# Side-chain replacements in a minibinder against anthranilate synthase beta subunit 2

The target is chloroplastic anthranilate synthase beta subunit 2 from Tracheophyta.

Target sequence: MATAARLLPKIQSPASPAVAEARRRRPSSLRLGVTSGPARTLKQKLVAKSAVSVVEGENAFDGVKQDTRPIIVIDNYDSFTYNLCQYMGEVGANFEVYRNDDITVEEIKKISPRGILISPGPGTPQDSGISLQTVQDLGPSTPLFGVCMGLQCIGEAFGGKVVRSPYGVVHGKGSLVHYEEKLDGTLFSGLPNPFQAGRYHSLVIEKDSFPHDALEITAWTDDGLIMAARHRKYKHIQGVQFHPESIITTEGRLMVKNFIKIIEGYEALNCLP

Starting binder sequence: MLSKEEILEKVEQLAYTTPEEFIEKVFEVYDLVDNSPEFTEEEKEETQDRLIKLEVEVHKRHYGKN

Structure prediction before any mutation:
């Protein structure tokens, strides 16, 4: 059975303890990946420490630690969220993870995150808990990166339709993705063009309903599927249909690093300390 | 070859899989639905929508509990 070859790293990722929850004092969280733990372990957040966070902790001015604000990861019940968090940890980002039905948009707003990452997940944007609402309500004022279903939430938030792909279901296939080199400040800065990307999806943003007045296409396949878009006005809202965190995607870590640069650019333009 | 009823039973059996098993098996089920002469186009769409909903249920059960 091929299932063993696809055994996903779950929340209990025993194979990656350094990424997992090696920290900390979470009581029984660690019984090692086997826990179904007591109910108390379910309320904990995934927290990754970074060198940047350590520095931020030392430079608090006037009681407000702007550099310590997290990136909020909305987990749409998907195993790829773990890998995205690993990439964020590798670049030193401070982040907190919440399932799409364990936090409200108002609670995220109170956290005042530096950025928001919306994970892949099953279903349509209507099945995404708070993910679609988060794009609608917080995207205009917060850097936001949507992955797979997260891009589809961006599409629908601004008037597009999400439909079954005309080319069928794609699971674990590489595709060459071309991106628009003339646009500055995208997730694709410094990448080869085209590049190889891993795709795992059955739904796409419909080409005929793509909301060109609000969004612009930033990447595509040779057969014309939309693979990335960003908002024309709120250029800090960007997303990709493919999976940067897949081992098939050769430049996924650079894309995550580029999201951090988008956050930093937004802060430089909108910083009012 | 499979009747509509047999195909719909395979659809509902996917509810009891893991997320990885679901993905591996769902391709065959989509093909069975798409190629069956016993499904109208409306029934194909409804069944495909059911498969999308089942995937959500399978993921929430698997990653939400343990």
């Amino acid at each position: 059975m091929a299932t063993a070859a696809r055994l996903l790293p779950k929340i209990q990722s025993p194979a990656s303890p350094a990424v997992a929850e090696a920290r900390r004092r979470r009581p029984s969280s660690l019984r090692l990946g086997v826990t179904s733990g007591p109910a108390r372990t379910l309320k904990q957040k995934l927290v990754a420490k970074s060198a940047v966070s350590v520095v931020e902790g030392e430079n608090a001015f006037d009681g407000v630690k702007q550099d310590t604000r997290p990136i909020i990861v909305i987990d749409n019940y998907d195993s790829f969220t773990y890998n995205l968090c690993q990439y964020m940890g590798e670049v030193g980002a401070n982040f907190e993870v919440y399932r799409n039905d364990d936090i409200t948009v108002e609670e995220i707003k109170k956290i005042s995150p530096r950025g928001i990452l919306i994970s892949p997940g099953p279903g349509t944007p209507q099945d995404s808990g708070i993910s679609l609402q988060t794009v609608q309500d917080l995207g205009p004022s917060t850097p936001l990166f949507g992955v797979c279903m997260g891009l589809q939430c961006i599409g629908e938030a601004f008037g597009g339709k999400v439909v079954r792909s005309p080319y069928g279901v794609v699971h674990g296939k590489g595709s060459l993705v071309h991106y628009e080199e003339k646009l500055d400040g995208t997730l694709f800065s410094g990448l080869p063009n085209p590049f190889q990307a891993g795709r795992y999806h059955s739904l796409v943003i419909e080409k005929d309903s793509f909301p060109h007045d609000a969004l612009e296409i930033t990447a595509w396949t040779d057969d014309g599927l939309i693979m990335a878009a960003r908002h024309r006005k709120y250029k800090h809202i960007q997303g990709v249909q493919f999976h940067p965190e897949s081992i098939i995607t050769t430049e996924g870590r650079l894309m995550v690093k580029n999201f951090i640069k988008i956050i930093e650019g937004y802060e430089a333009l909108n910083c009012l300390p | 070859m499979l009747s509509k009823e047999e195909i719909l039973e395979k659809v509902e059996q996917l509810a009891y899989t893991t997320p990885e098993e679901f993905i591996e098996k769902v391709f065959e089920v989509y093909d069975l639905v798409d190629n069956s002469p016993e499904f109208t186009e409306e029934e194909k769409e409804e069944t495909q929508d059911r498969l999308i909903k089942l995937e959500v249920e399978v993921h929430k059960r698997h990653y939400g509990k343990n």

All structures and effects on binding described here are computed predictions, not laboratory measurements.

## Trial 1: Y30L

Modeling suggests that, with Y30L, the binder loses affinity for the target. In the starting design, Tyr30 of the binder's second helix rests against the target's Arg164 and Val169. Leucine is shorter and lacks the ring and hydroxyl, so it may cover this patch less well, but the variant cannot be placed reliably enough to tell. The starting design remains the incumbent.

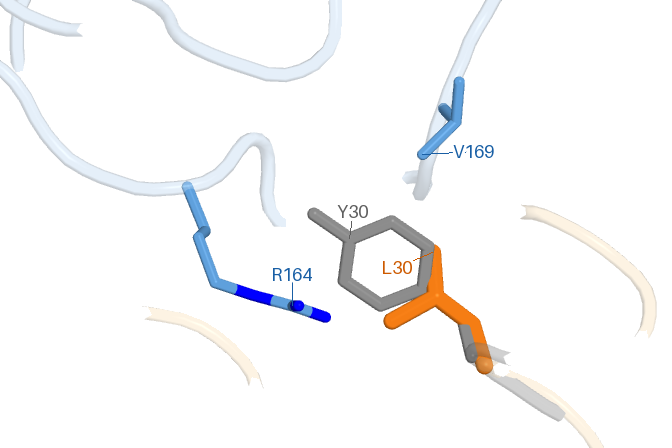
Y30L beside target Arg164 and Val169, with the variant laid onto the earlier pose and the old side chain in gray, the new one in orange and target residues in blue. These views use one predicted model apiece and draw its polar contacts as dashes; the discussion ignores those that don't recur across predictions.

## Trial 2: E55M

Due to E55M, the predicted interaction is severely undermined. Glu55, in the binder's third helix, lies against the target's Pro122. Methionine could in principle pack on a proline ring, yet the model finds no dependable binding arrangement. The carboxylate may matter in a way this contact does not reveal, and Glu55 stays.

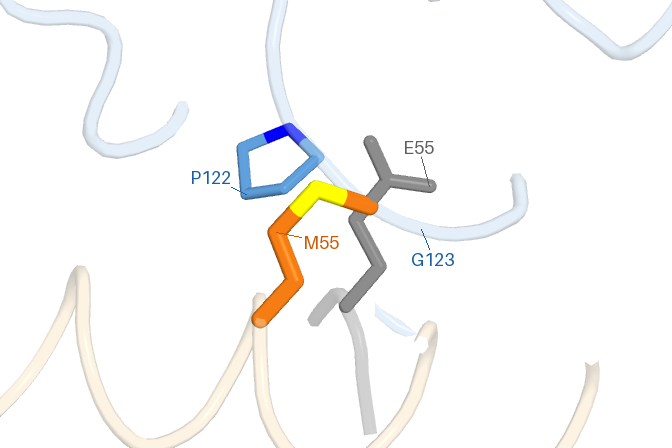
E55M with target Pro122 and Gly123.

## Trial 3: E24K

The model output for E24K indicates essentially unaltered binding. Neither glutamate nor lysine at this second-helix position makes steady contact with the target, which may be why the charge reversal is tolerated. The binder shifts somewhat, and the replacement is not adopted.

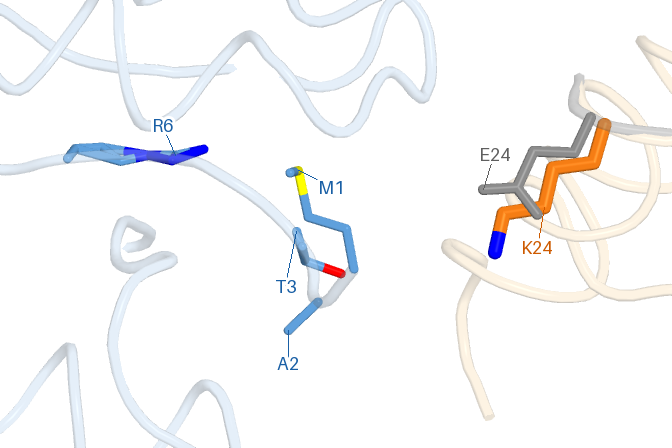
E24K with target Met1, Ala2, Thr3 and Arg6.

## Trial 4: K25N, Q48E and H59F

In a word, the predicted effect of K25N, Q48E and H59F is neutral. Position 25, in the second helix, is out of steady contact before and after. In the third helix, Gln48 packs against and hydrogen-bonds to the target's Arg164, whereas Glu48 keeps the packing and forms a salt bridge. His59 lies against the target's Tyr77 and Pro122, but Phe59 retains only the proline.

The binder adopts a different pose. A gain from charge pairing might offset the lost packing, although the effects cannot be separated. The incumbent is unchanged.

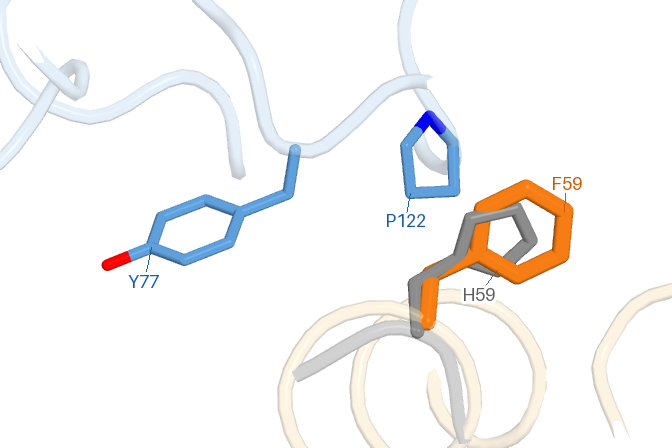
H59F with target Tyr77 and Pro122, the old binder laid onto the new pose.

## Trial 5: R50Y and R61Q

The variant carrying R50Y and R61Q is expected to bind more tightly than the incumbent. Neither of these third-helix arginines has a steady partner on the target. In the new, different pose, Tyr50 packs against Leu8 and Ile11 near the target's N terminus, while Gln61 grazes its Ala18 and Glu21.

An aromatic ring suits these aliphatic side chains, and removing positive charge may ease the approach of a target segment rich in arginine. Neither replacement is tested alone, so the credit belongs to the pair, and both enter the new incumbent.

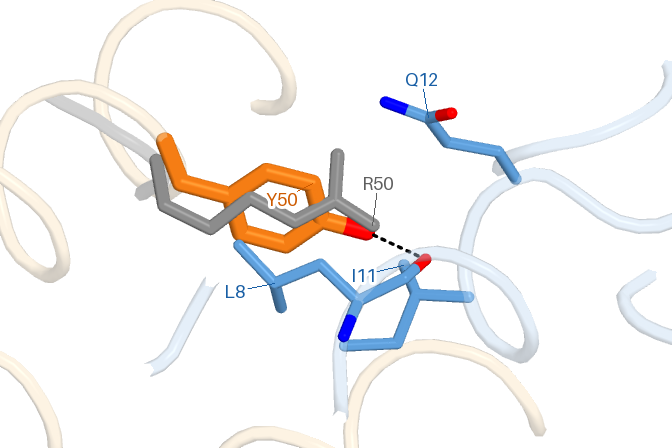
R50Y with target Leu8, Ile11 and Gln12, the old binder laid onto the new pose.

## Trial 6: F27S, Y50F and V56I

Together, F27S, Y50F and V56I render the binder much less potent in predicted binding. In the incumbent, Phe27 of the second helix packs on the target's Val169 and His171, Tyr50 on its Leu8 and Ile11, and Val56 of the third helix on its Pro122 and Asp127.

The variant has no reliable pose. Exchanging a phenyl ring for small, polar serine is the most drastic change chemically, but the missing hydroxyl at position 50 or the extra bulk at position 56 could also contribute. All three are discarded.

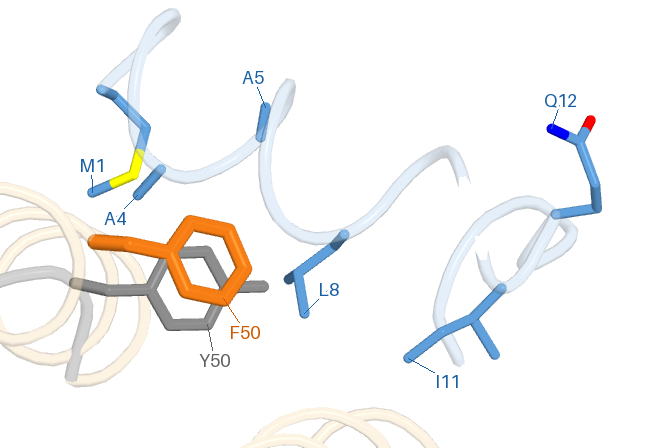
Y50F with target Met1, Ala4, Ala5, Leu8, Ile11 and Gln12.

## Trial 7: F27S and Y50M

With F27S and Y50M, modeling points to a loss of affinity. Ser27 still meets the target's His171 but no longer reaches Val169. Met50 packs on the target's Leu7 in place of Leu8 and Ile11, and as the pose shifts, the binder's own Leu8 loses contact with that same Leu7.

F27S is common to this trial and the previous one, which suggests that Val169 needs a large nonpolar partner. Position 50 also changes both times, however, so the inference is tentative. The incumbent stands.

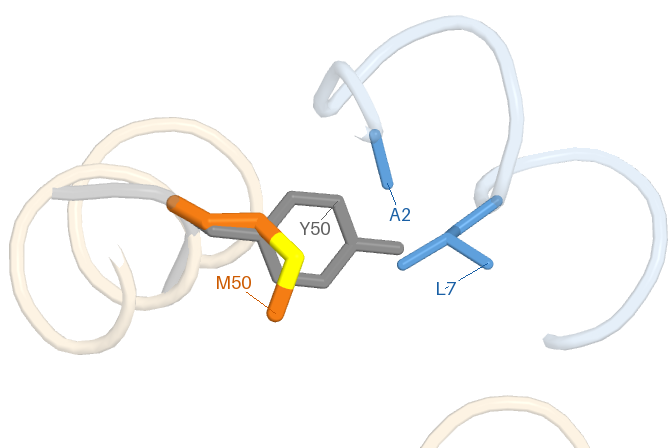
Y50M with target Ala2 and Leu7, the old binder laid onto the new pose.

## Trial 8: Y16L

Y16L reinforces the predicted interaction. Tyr16, in the binder's first helix, packs on the target's Ala15, while Leu16 only brushes its Gln12 and Pro17. The local contacts therefore do not explain the gain. The pose shifts, however, and binder Lys53 comes to rest against target Asp127, so the smaller side chain may let the binder settle better elsewhere. Leu16 is carried forward.

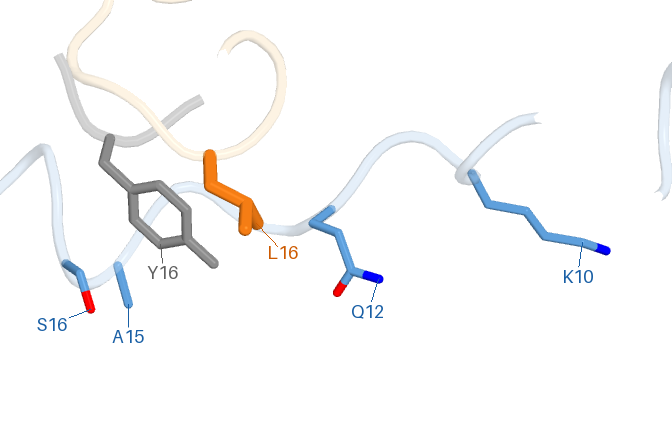
Y16L with target Lys10, Gln12, Ala15 and Ser16.

## Trial 9: E46M

For E46M, the model reports impaired binding. Glu46, in the third helix, lies against the target's Ala4, whereas Met46 finds no steady partner. The binder shifts, separating its Tyr30 from target Ser202 and its Lys53 from target Asp127. The methionine appears to add nonpolar surface with nothing to bury it against, while packing is lost elsewhere. Glu46 is retained.

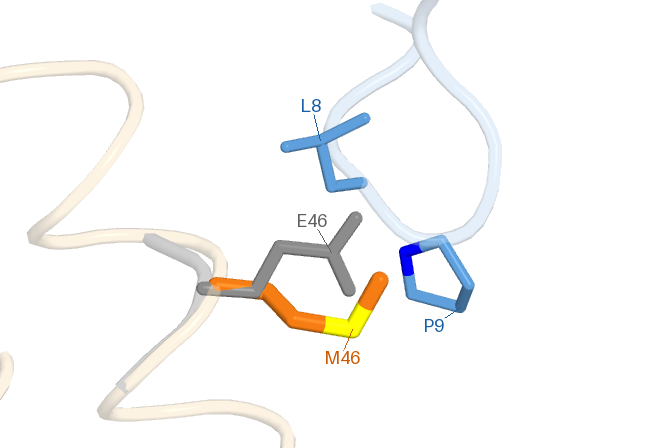
E46M with target Leu8 and Pro9, the old binder laid onto the new pose.

## Trial 10: K25N, Y30I and Q48H

The prediction for K25N, Y30I and Q48H can be summed up as better. Position 25 again has no steady contact. Ile30 keeps the packing of Tyr30 on target Val169 but gives up Ser202. His48 loses the glutamine's hydrogen bond to target Arg164, yet packs against Arg164, Ser202 and Leu203 and hydrogen-bonds to Ser202. With the shift in pose, binder Glu45 gains a salt bridge to Arg164, and binder Ile52 leaves Leu203.

An imidazole offers both a flat packing face and hydrogen-bonding nitrogens, which suits this mixed surface. It may also take over Ser202 from Tyr30, which could explain why an aliphatic residue at position 30 is acceptable here although leucine alone was unfavorable. The shapes of leucine and isoleucine could equally matter. All three replacements pass into the incumbent as a group.

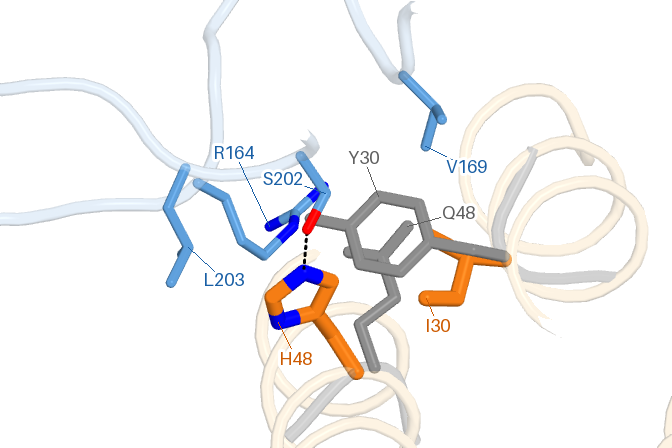
Q48H and Y30I with target Arg164, Val169, Ser202 and Leu203, the old binder laid onto the new pose.

## Trial 11: H48R

Taken alone, H48R is predicted to give a variant that binds far less tightly than the incumbent. Arg48 still touches the target's Arg164 but loses Leu203 and both the packing and the hydrogen bond with Ser202. The salt bridge from binder Glu45 to Arg164 also disappears.

In the shifted pose, binder Asp34 packs on Arg164, Tyr50 meets target Leu8, and Lys60 pairs with target Asp101, but these gains do not compensate. A long, positive side chain beside Arg164 probably brings repulsion as well as a poorer fit. His48 stays.

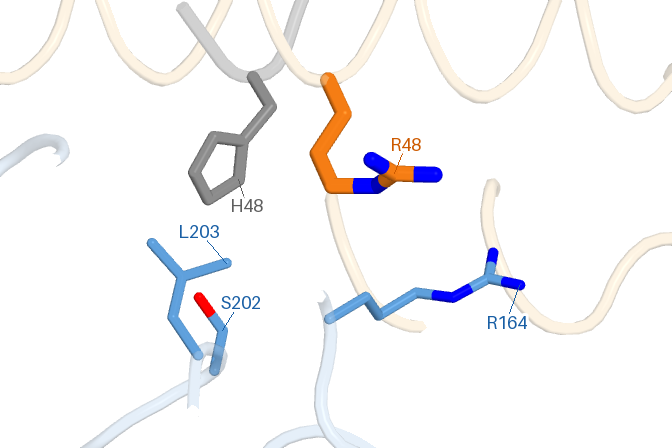
H48R with target Arg164, Ser202 and Leu203.

## Trial 12: L16I, E21S and E45R

L16I, E21S and E45R make the binder less potent in the model. Position 16 and second-helix position 21 have no steady target contact in either design. Glu45, in the third helix, packs against target Arg164 and forms a salt bridge with it, whereas Arg45 scarcely reaches it.

Turning an attractive charge pair into a repulsive one is the likeliest cause, though it is not isolated. Binder Ile52 regains target Leu203 as the pose shifts, but the variant is set aside.

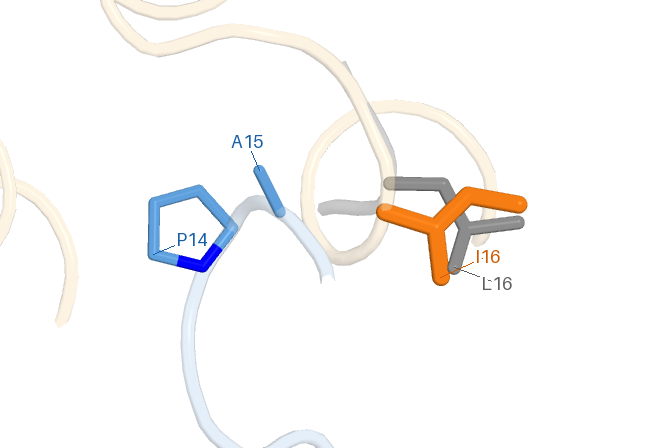
L16I with target Pro14 and Ala15, the old binder laid onto the new pose.

## Trial 13: L16I, E43P and H48S

Modeling suggests a large loss of affinity with L16I, E43P and H48S. Position 16 remains without a steady partner. Pro43 loses the glutamate's faint contact with target Thr3 and, lacking a backbone amide hydrogen, may disturb the third helix. Ser48 keeps Arg164 but not Ser202 or Leu203, and the Glu45 salt bridge is again lost.

The shifted binder gains packing between its Leu8 and target Ala4, and a hydrogen bond from its Asp31 to the backbone of target Val169. The losses nevertheless echo H48R, supporting a role for histidine without excluding harm from the other replacements. None is kept.

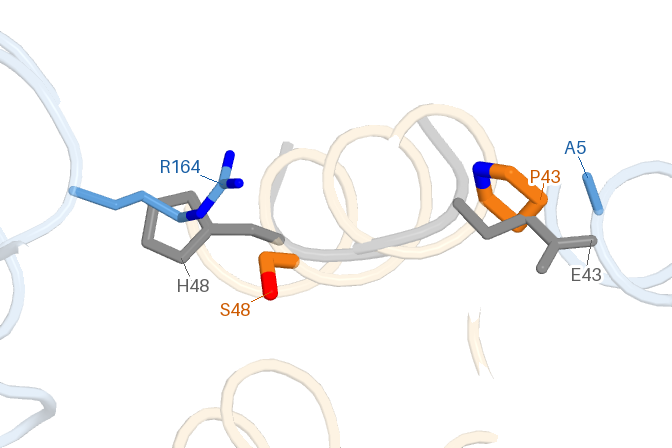
H48S and E43P with target Ala5 and Arg164, the old binder laid onto the new pose.

## Trial 14: F27M and Q61R

Owing to F27M and Q61R, the modeled interaction is greatly weakened. Phe27 in the incumbent spans the target's Val169, His171 and His201, while Met27 holds only Val169. Restoring Arg61 removes a marginal contact with target Val19.

The pose shifts, parting binder His48 from target Ser202 and breaking the salt bridge between binder Glu41 and target Arg164. Binder Ile23 and Tyr50 pick up target His171 and Leu8, respectively. A flexible thioether seems a poor substitute for a ring against the histidines, although the returning positive charge may share the blame. The incumbent is retained.

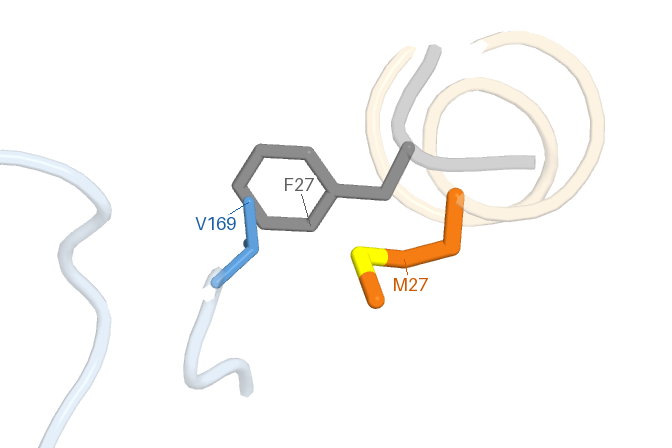
F27M with target Val169, the old binder laid onto the new pose.

## Trial 15: T17V and I52S

The model indicates strongly impaired binding for T17V and I52S. Position 17, in a binder loop, makes no steady contact as either residue. Ile52, in the third helix, packs on the target's Gly123, whereas Ser52 only skims Gly123 and Thr124. Binder Val56 also loses target Asp127 as the pose shifts.

Glycine has no side chain, so close packing there probably depends on bulk supplied by the binder, though an effect of T17V on the loop cannot be excluded. New contacts from Tyr50, packing on target Leu8 and hydrogen-bonding to the backbone of Pro9, do not make up the difference. Neither replacement is adopted.

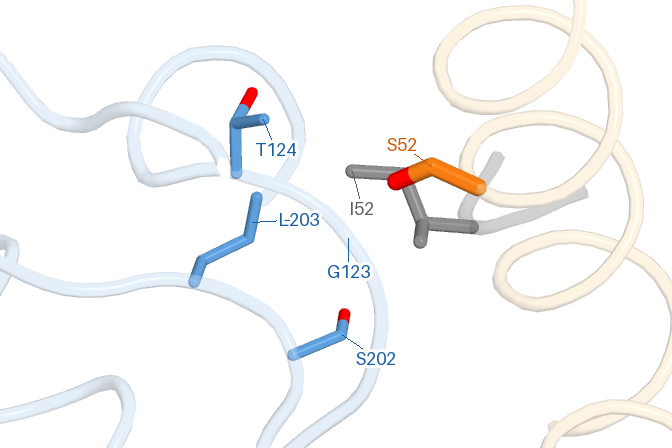
I52S with target Gly123, Thr124, Ser202 and Leu203.

## The final design

The best design is the incumbent from trial 10, which carries Y16L, K25N, Y30I, Q48H, R50Y and R61Q. It is predicted to bind far better than the starting design, and its interface is modeled with confidence.

Final binder sequence: MLSKEEILEKVEQLALTTPEEFIENVFEVIDLVDNSPEFTEEEKEETHDYLIKLEVEVHKQHYGKN

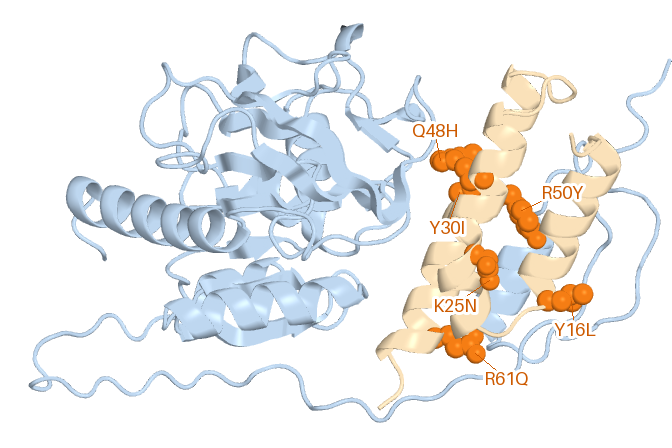
The final complex, with the target in pale blue, the binder in pale orange and the side chains that differ from the start as orange spheres.

## What the target asks of a binder

Around the target's Arg164, the predictions favor acidic partners, supplied by binder Asp34, Glu41 and Glu45, together with His48, which also reaches Ser202 and Leu203. At the target's Val169, His171 and His201, they favor an aromatic ring at binder position 27, with Ile30 adding nonpolar packing on Val169.

Along the target's Pro122, Gly123 and Asp127, the preferred arrangement has a bulky nonpolar residue at binder position 52, glutamate at 55 and valine at 56. Binder His59, Lys60 and Tyr63 cover the target's Tyr77. His59 hydrogen-bonds to its backbone, and Tyr63 extends to Asp78 and Ser79 and makes a backbone hydrogen bond with Arg99. Lys60 and Tyr63 are never varied, so their importance is inferred from structure alone.

Contacts with the target's N-terminal segment change from pose to pose and are a less dependable guide. Leu16 and the pair of Tyr50 and Gln61 are favored, although none has a firm target contact in the final model.

The predictions argue against arginine or serine at binder position 48, methionine at 46 or 55, and leucine alone at 30. With less certainty, because other replacements accompany them, they also disfavor positive charge at 45, loss of the ring at 27 and a small polar residue at 52.